The binder covered a mostly helical surface of the flagellar protein FliT from Aeromonadaceae. It was an antibody Fv, with its heavy chain over a patch of leucine, alanine and glutamine edged by charged residues, and its light chain over a tryptophan and a largely basic stretch of helix.

Target sequence: MTPLDELSELDTRLLAALQQPDSLEPGWLDQQLARRAALLARVIEQAQVSAEQASELVARSRRVKEAAEQTRQWFADRLARMQKGRRSVKAYQNIKRNQE

Starting design: VH: EVQLQQSGPELVKPGASVKISCKASGYTFTDYNMNWVKQSHGKNLEWIGLIVPLNDNTRYNQKFKGKATLTVDKSSRTAYMELLSLTSEDSAVYYCARFDLVIPGFDVWGAGTTVTVSS VL: DIQMTQTTSSLSASLGDRVTISCRASQDVFKYLHWYQQKPDGTVNLLIFYTSKLASGVPSRFSGSGSGTDYSLTISNLEQEDIATYFCQQAFDSPFTFGGGTKLEIK

Computed backbone of the complex, before any changes:
Amino acid sequence: MTPLDELSELDTRLLAALQQPDSLEPGWLDQQLARRAALLARVIEQAQVSAEQASELVARSRRVKEAAEQTRQWFADRLARMQKGRRSVKAYQNIKRNQE
Amino acid sequence: EVQLQQSGPELVKPGASVKISCKASGYTFTDYNMNWVKQSHGKNLEWIGLIVPLNDNTRYNQKFKGKATLTVDKSSRTAYMELLSLTSEDSAVYYCARFDLVIPGFDVWGAGTTVTVSS
Amino acid sequence: DIQMTQTTSSLSASLGDRVTISCRASQDVFKYLHWYQQKPDGTVNLLIFYTSKLASGVPSRFSGSGSGTDYSLTISNLEQEDIATYFCQQAFDSPFTFGGGTKLEIK
Repeated sequence: MTPLDELSELDTRLLAALQQPDSLEPGWLDQQLARRAALLARVIEQAQVSAEQASELVARSRRVKEAAEQTRQWFADRLARMQKGRRSVKAYQNIKRNQE
Repeated sequence: EVQLQQSGPELVKPGASVKISCKASGYTFTDYNMNWVKQSHGKNLEWIGLIVPLNDNTRYNQKFKGKATLTVDKSSRTAYMELLSLTSEDSAVYYCARFDLVIPGFDVWGAGTTVTVSS
Repeated sequence: DIQMTQTTSSLSASLGDRVTISCRASQDVFKYLHWYQQKPDGTVNLLIFYTSKLASGVPSRFSGSGSGTDYSLTISNLEQEDIATYFCQQAFDSPFTFGGGTKLEIK
């Protein structure tokens, strides 16, 4: 199996997993992106892709980057919800304590 | 042109099952998850669930677990929804809609499939 | 579940008017809020995604705004083709829920 084929298989699994981001952990995503970077470096080093393969790879790489960025933003927004919930509980506890 | 072609209207008896289809064309089927939406009485929209065509992973609105089953056939680029144990409350228009990771939202909808449950 | 409320169920306006349709979430949806147009024939189109971004091919007379729990869709310079029902949808937390819809008619 060529590095290009391995990269294409990784991207297929990655994009499918990103369609359900709430089942993913941030560490897993970072690990997959690191694996992707290593495979891409091997593809570039071999310099044996057609113009059509290169064009498809560029388009797919843009889609992967954009989906990953949106997934990271979604993780950040869910963390913000958790922190907002902590603040609301703390404010309620302070109100009850002050009324004592 | 990106299109989702849904199967025709269904008239079914209470207690029966129905399976409706949504055939995709004009795009790479495995790049988008497929969603199903119920519209009751011409107004209320409810998200039923989604399926990821590449790996058959599903996610359901808890309200529809046990009622709806989502499947795909990648070779025919067709998504299916089966509704079980039909009652009059299942009479509705059912839409399929694709979701894009990069431009979130249901950007392409089918025309809808009317399901009528009559005694 | 996050409840989405569109308090105005129907609305009449004149051609050329500016109309604002409101949508309220029961909790913060972090701008993961979309607007859909359903034409009288049942055809559904995405108008606005992520609060304020226009979907492909949508006229610039449509705009969206909001944050937290309060969101709105604005249609400036109403045209005959804008006769439709407008739905908001939150996509922050599963299940992805819709507002009850606002039916727009041109008088």

Nothing was measured experimentally; all structures and binding effects were computational predictions. Numbering runs sequentially along each chain, not by an antibody scheme. Binder residues are marked heavy or light, and all others belong to FliT. Each round began from the baseline, the best design up to that point.

Round 1 tried light Y32R, replacing a CDR-L1 tyrosine that lay against W74 and D77 and hydrogen-bonded to D77. For this variant, binding was expected to be far weaker than the baseline's. The complex could not be modelled reliably. Arginine might have paired with D77, but probably could not replace the ring's fit against W74.

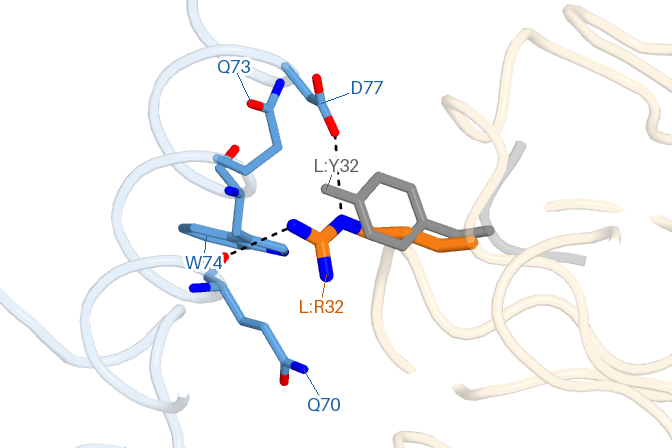
Light Y32R, with the old side chain gray, the new one orange, and target Q70, Q73, W74 and D77 blue. Each close-up shows one of several predicted models, with close polar atoms joined by dashes; the text follows the consensus of the predictions, so the two can differ.

Round 2 combined heavy T30Q/L50E, at positions that grazed Q19 and Q20, respectively. Set against the baseline, the variant was predicted to be a weaker binder. No dependable pose emerged to explain this. Partly burying a charge at heavy 50 may have been costly, but neither swap was tested alone.

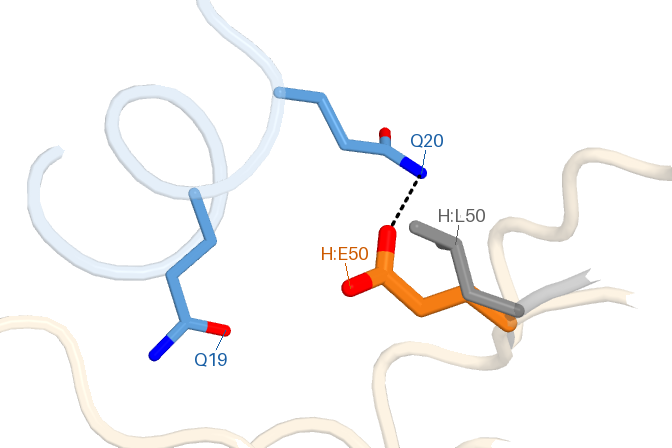
Heavy L50E near target Q19 and Q20.

Round 3 made heavy V102T/I103R in CDR-H3. The valine touched R63 and E66 and bonded to Q70 through its backbone; the isoleucine had no lasting contact. Predicted binding persisted about unchanged, and the starting design remained the baseline. Threonine, similar in shape to valine, kept the packing, while arginine found no partner. The Q70 bond disappeared, perhaps offset by a new salt bridge from heavy D31 to R63.

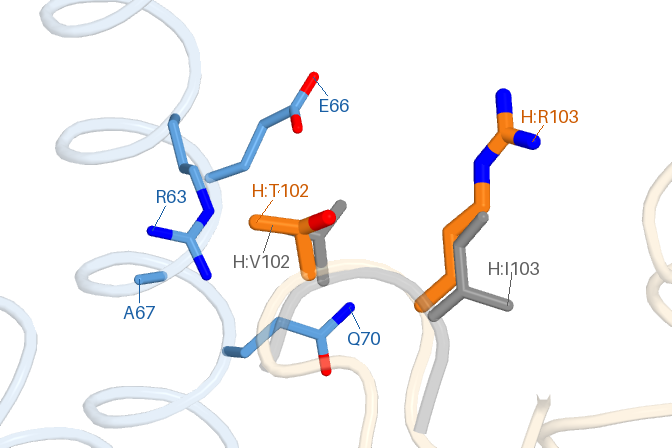
Heavy V102T/I103R with target R63, E66, A67 and Q70.

Round 4 tried heavy D31W in CDR-H1, where the aspartate's backbone hydrogen-bonded to Q19 and R63. Modelling suggested that the binder gained affinity, and this became the baseline. Tryptophan kept those bonds and settled against L15, R60 and R63. Elsewhere, backbone bonding was gained from heavy T30 to Q19 and lost from heavy V102 to Q70. The broad ring probably helped by covering leucine and arginine surfaces that aspartate had left exposed.

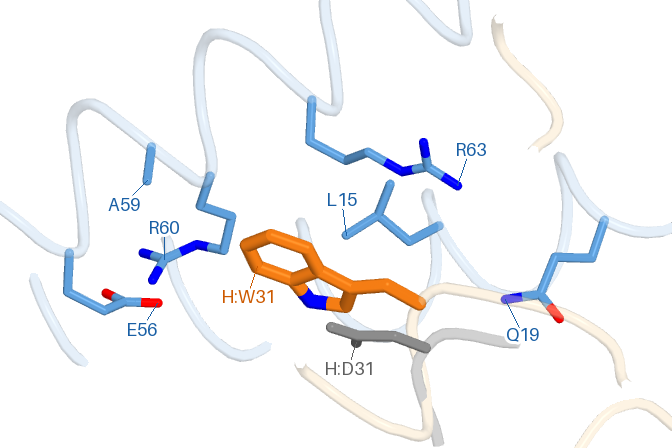
Heavy D31W with target L15, Q19, R60 and R63.

Round 5 tried heavy L54V, shortening a CDR-H2 residue that rested on T12 and A16. Binding was expected to be stronger than the baseline's, and the swap was kept. Valine touched only A16, while the distant light F92 gained a backbone bond to W74. The smaller residue may have fitted more easily, though the contacts gave no clear explanation.

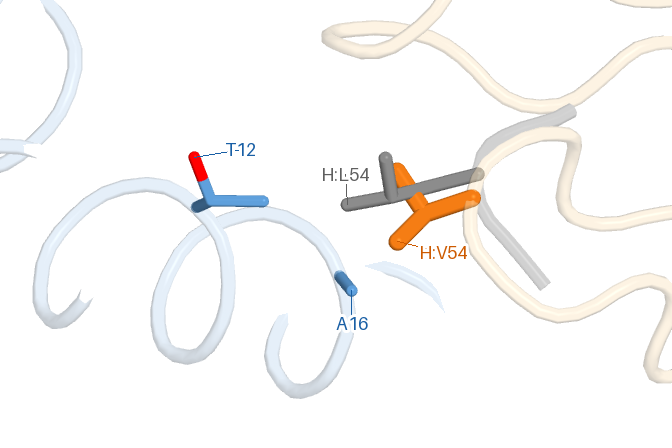
Heavy L54V beside target T12 and A16.

Round 6 paired heavy N33S/V54N. The asparagine lay against Q19, bonding to it through its own backbone and also reaching Q19's backbone; the valine touched A16. The variant was predicted to be a stronger binder than the baseline, and both swaps were carried forward. Serine kept the packing and its backbone bond but now bonded to Q19's side chain, while heavy N54 stayed on A16. Nearby backbone bonds also rearranged. A small polar residue may have suited Q19 better, but the credit could not be divided.

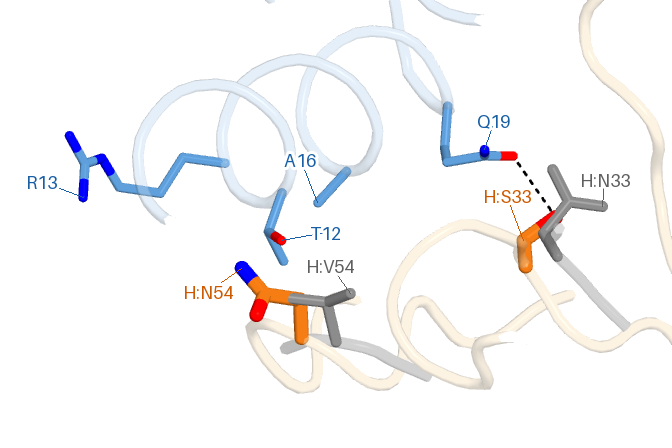
Heavy N33S/V54N with target T12, R13, A16 and Q19.

Round 7 tried heavy L101F, at a CDR-H3 leucine nestled among L18, Q19 and A67. Relative to the baseline, predicted binding deteriorated. Phenylalanine only skimmed its neighbours, heavy S33 lost its hydrogen bonds to Q19, and heavy P104 left Q70. The ring was probably too bulky or rigid to seat there.

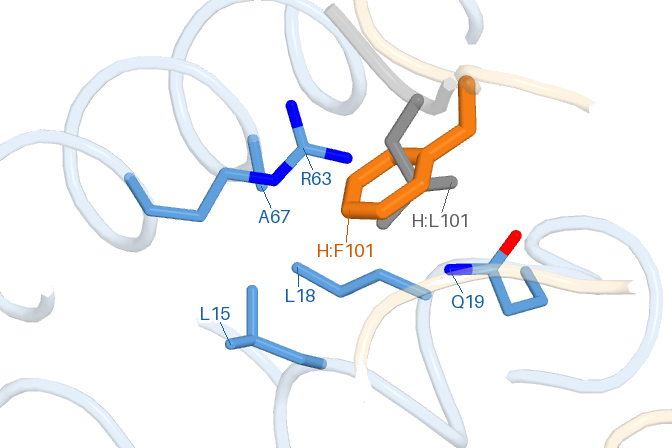
Heavy L101F among target L15, L18, Q19, R63 and A67.

Round 8 combined light F30L/D93N. The phenylalanine covered D77, A80 and R81, and the aspartate formed salt bridges with R78 and R81. Modelling suggested a loss of affinity. Leucine reached only D77, asparagine offered just a hydrogen bond to R78, and light D28 lost its salt bridge to K84. Reduced coverage and the missing charge could both have mattered.

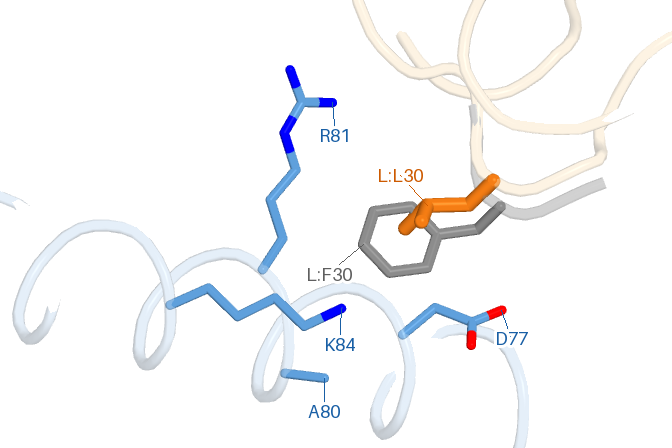
Light F30L with target D77, A80, R81 and K84.

Round 9 revisited the same ring and salt-bridging aspartate with light F30Y/D93T. Binding was expected to be far weaker than the baseline's. Tyrosine retained D77 and R81 but not A80, threonine made no stable contact, and light F92 came away from R78. Disengaging from the arginines was a plausible cause, though the tyrosine may have contributed.

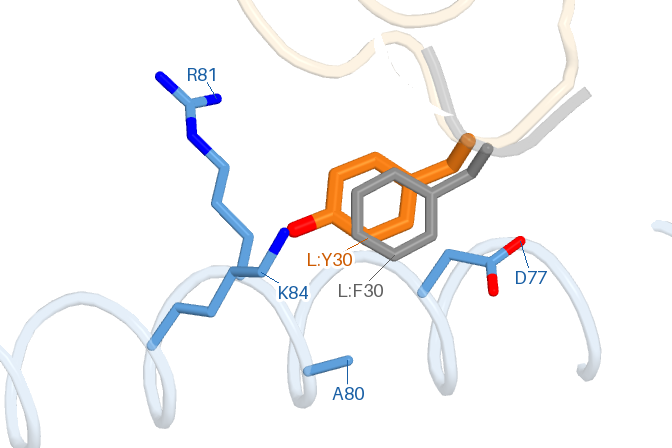
Light F30Y beside target D77, A80, R81 and K84.

Round 10 made heavy R59E/light S94R. The CDR-H2 arginine had a salt bridge with D22, while the CDR-L3 serine had no regular partner. Set against the baseline, the variant was a stronger binder in the model and replaced it. Glutamate hydrogen-bonded to Q20, and the new arginine reached the backbone of Q19. Together these bonds apparently outweighed the salt bridge, although neither swap was isolated.

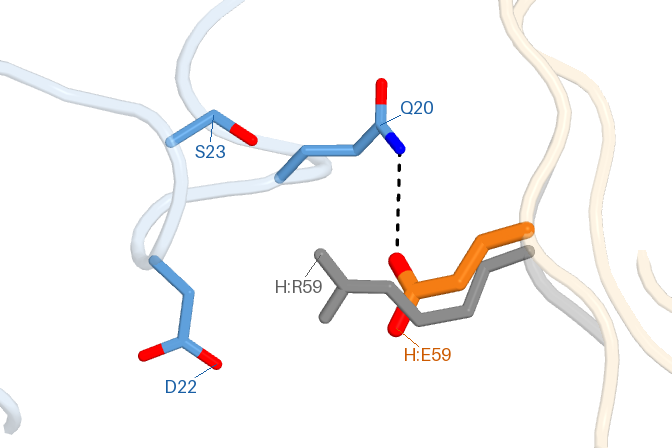
Heavy R59E near target Q20, D22 and S23.

Round 11 paired heavy L50K/N54I. The leucine brushed Q19, and the asparagine sat on T12 and A16. Predicted binding deteriorated relative to the baseline. Isoleucine kept the same partners and lysine bonded to Q19's backbone, but heavy W31 lost its bond to Q19. Heavy E59 also lost Q20 and lay near the like-charged D22. The added bond may have come at the expense of the surrounding network.

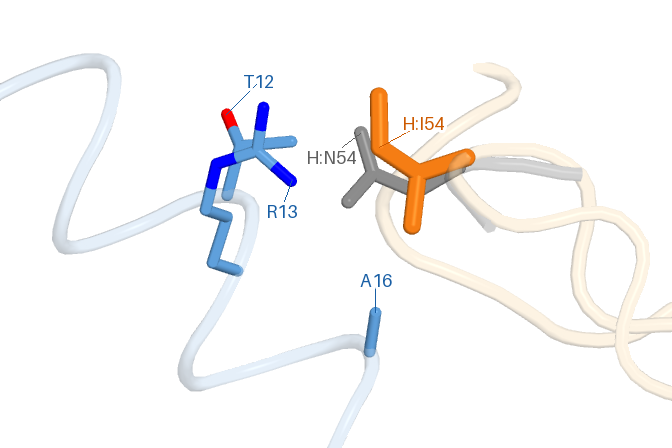
Heavy N54I with target T12, R13 and A16.

Round 12 tried heavy W31D/F99K. The tryptophan covered L15, R60 and R63 and made a backbone bond to Q19, which the phenylalanine only grazed. Modelling suggested that the binder lost affinity. Aspartate contacted Q19 and R63 but not L15 or R60, lysine remained marginal, and heavy S33 loosened its hold on Q19. The result fitted round 4's case for tryptophan, though the lysine may have added a penalty.

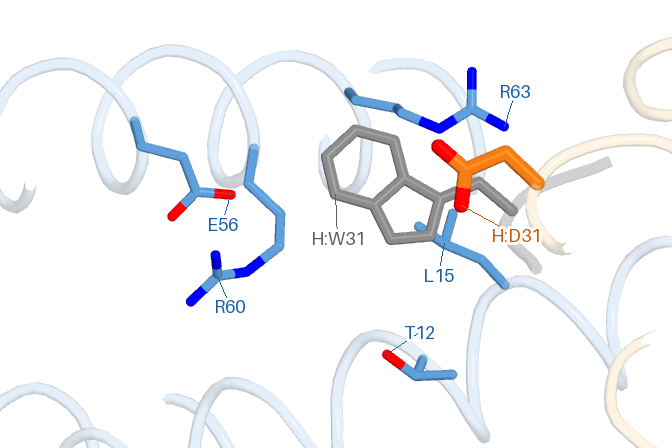
Heavy W31D with target L15, E56, R60 and R63.

Round 13 combined heavy P104H/light Q27D. The proline leaned on Q70, and the glutamine scarcely reached R81. Binding was expected to be on par with the baseline's, and neither swap was kept. Histidine touched both Q70 and W74, but light F92 lost its packing against W74, and aspartate found no partner. The gains and losses may have cancelled.

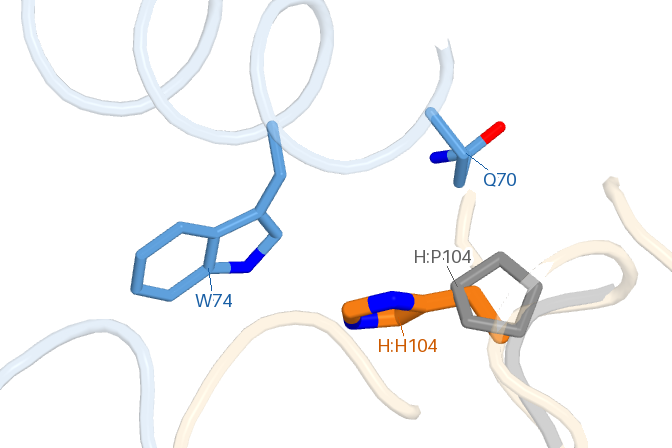
Heavy P104H beside target Q70 and W74.

Round 14 tried heavy V52M, at a CDR-H2 valine resting against A16 and Q19. The variant was predicted to be a weaker binder than the baseline. Methionine kept those partners, but heavy N57 lost its bond to Q20, and a backbone bond to Q19 shifted from heavy W31 to heavy F99. The longer, more flexible side chain may have unsettled its neighbours.

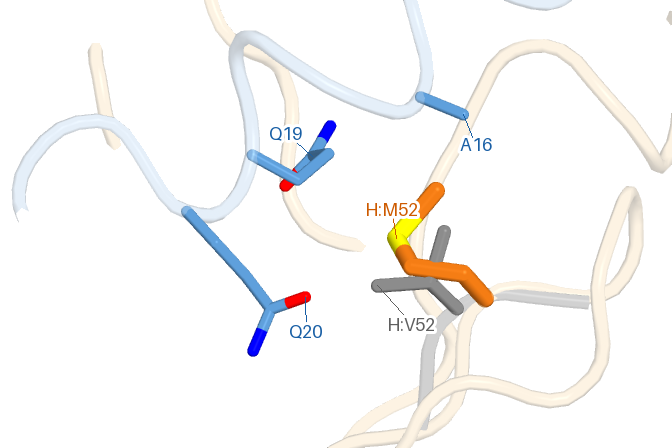
Heavy V52M with target A16, Q19 and Q20.

Round 15 tried heavy S33L, replacing the serine that held Q19 through both backbone and side chain. Predicted binding deteriorated sharply. Leucine kept the backbone bond and packing but could not supply the hydroxyl's hydrogen bond. Heavy E59 lost Q20, heavy L101 lost L15, and light F92 lost its packing against W74, suggesting that the extra bulk disturbed the wider interface.

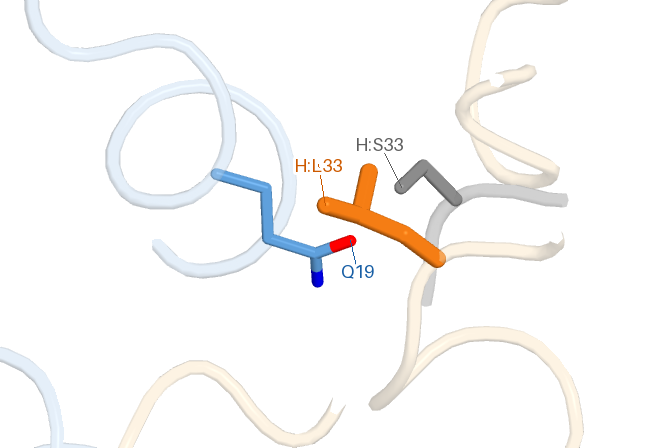
Heavy S33L beside target Q19.

Round 16 returned to the valine over A16 and Q19 with heavy V52I. Modelling suggested that the binder roughly retained its affinity, and the baseline stood. Isoleucine added contact with Q20. The backbone bond to Q19 shifted as it had with methionine, but heavy N57 kept its bond, so a valine-like branched shape seemed easier to accommodate.

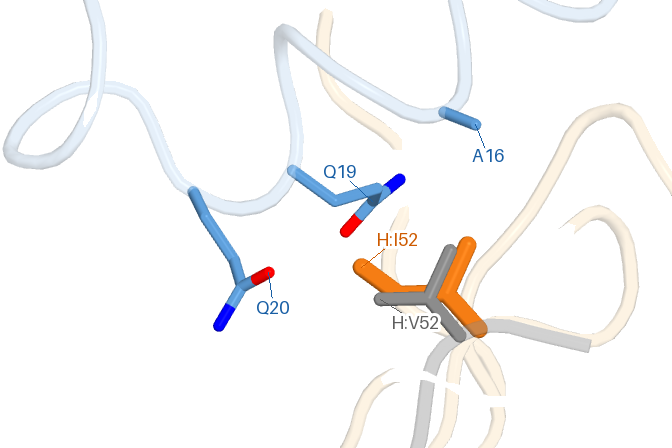
Heavy V52I near target A16, Q19 and Q20.

Round 17 paired heavy D100M/L101V. The aspartate formed a salt bridge with R63, and the leucine sat among L15, L18, Q19 and A67. Binding was expected to be weaker than the baseline's. Methionine lay against L15 and R63 without pairing charges, valine touched only L18 and Q70, and heavy P104 and light Y32 both lost Q70. The missing salt bridge, an underfilled hollow or both could have been responsible.

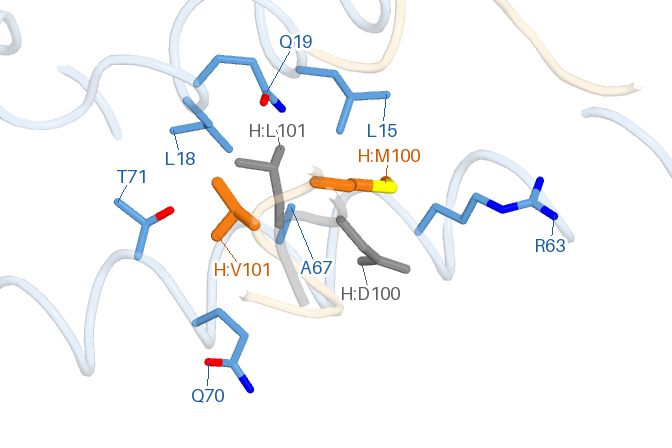
Heavy D100M/L101V with target L15, L18, Q19, R63, A67 and Q70.

The best design overall was the round 10 baseline, carrying heavy D31W/N33S/L54N/R59E and light S94R. It was predicted to bind far better than the start, with a confidently modelled interface.

Final design: VH: EVQLQQSGPELVKPGASVKISCKASGYTFTWYSMNWVKQSHGKNLEWIGLIVPNNDNTEYNQKFKGKATLTVDKSSRTAYMELLSLTSEDSAVYYCARFDLVIPGFDVWGAGTTVTVSS VL: DIQMTQTTSSLSASLGDRVTISCRASQDVFKYLHWYQQKPDGTVNLLIFYTSKLASGVPSRFSGSGSGTDYSLTISNLEQEDIATYFCQQAFDRPFTFGGGTKLEIK

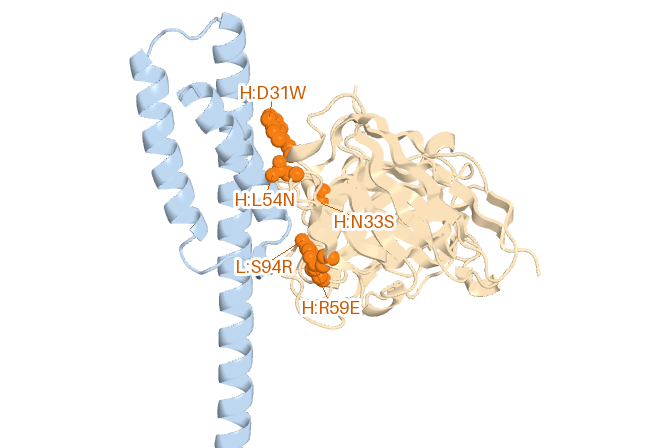
The final complex, with the target pale blue, the binder pale orange, and side chains that differ from the start as orange spheres.

The predictions favored a binder that surrounded Q19 and Q20 with hydrogen bonds and covered the neighbouring helices. On the heavy chain, that meant tryptophan at 31 across L15, R60 and R63, a small polar serine at 33, valine or isoleucine at 52, and leucine at 101. Heavy 54 did well with valine or, alongside heavy S33, asparagine. The best design also had heavy D100 facing R63, heavy N57 and heavy E59 bonding to Q20, and light R94 reaching Q19's backbone. Along W74 to K84, it kept aromatic rings at light 30, 32 and 92 and aspartates at light 28 and 93.

The predictions argued most directly against arginine at light 32, leucine at heavy 33, methionine at heavy 52 and phenylalanine at heavy 101. Charges at heavy 50 or 99, and removal of the acids at heavy 100 or light 93, also looked unfavorable, though that evidence came only from paired swaps.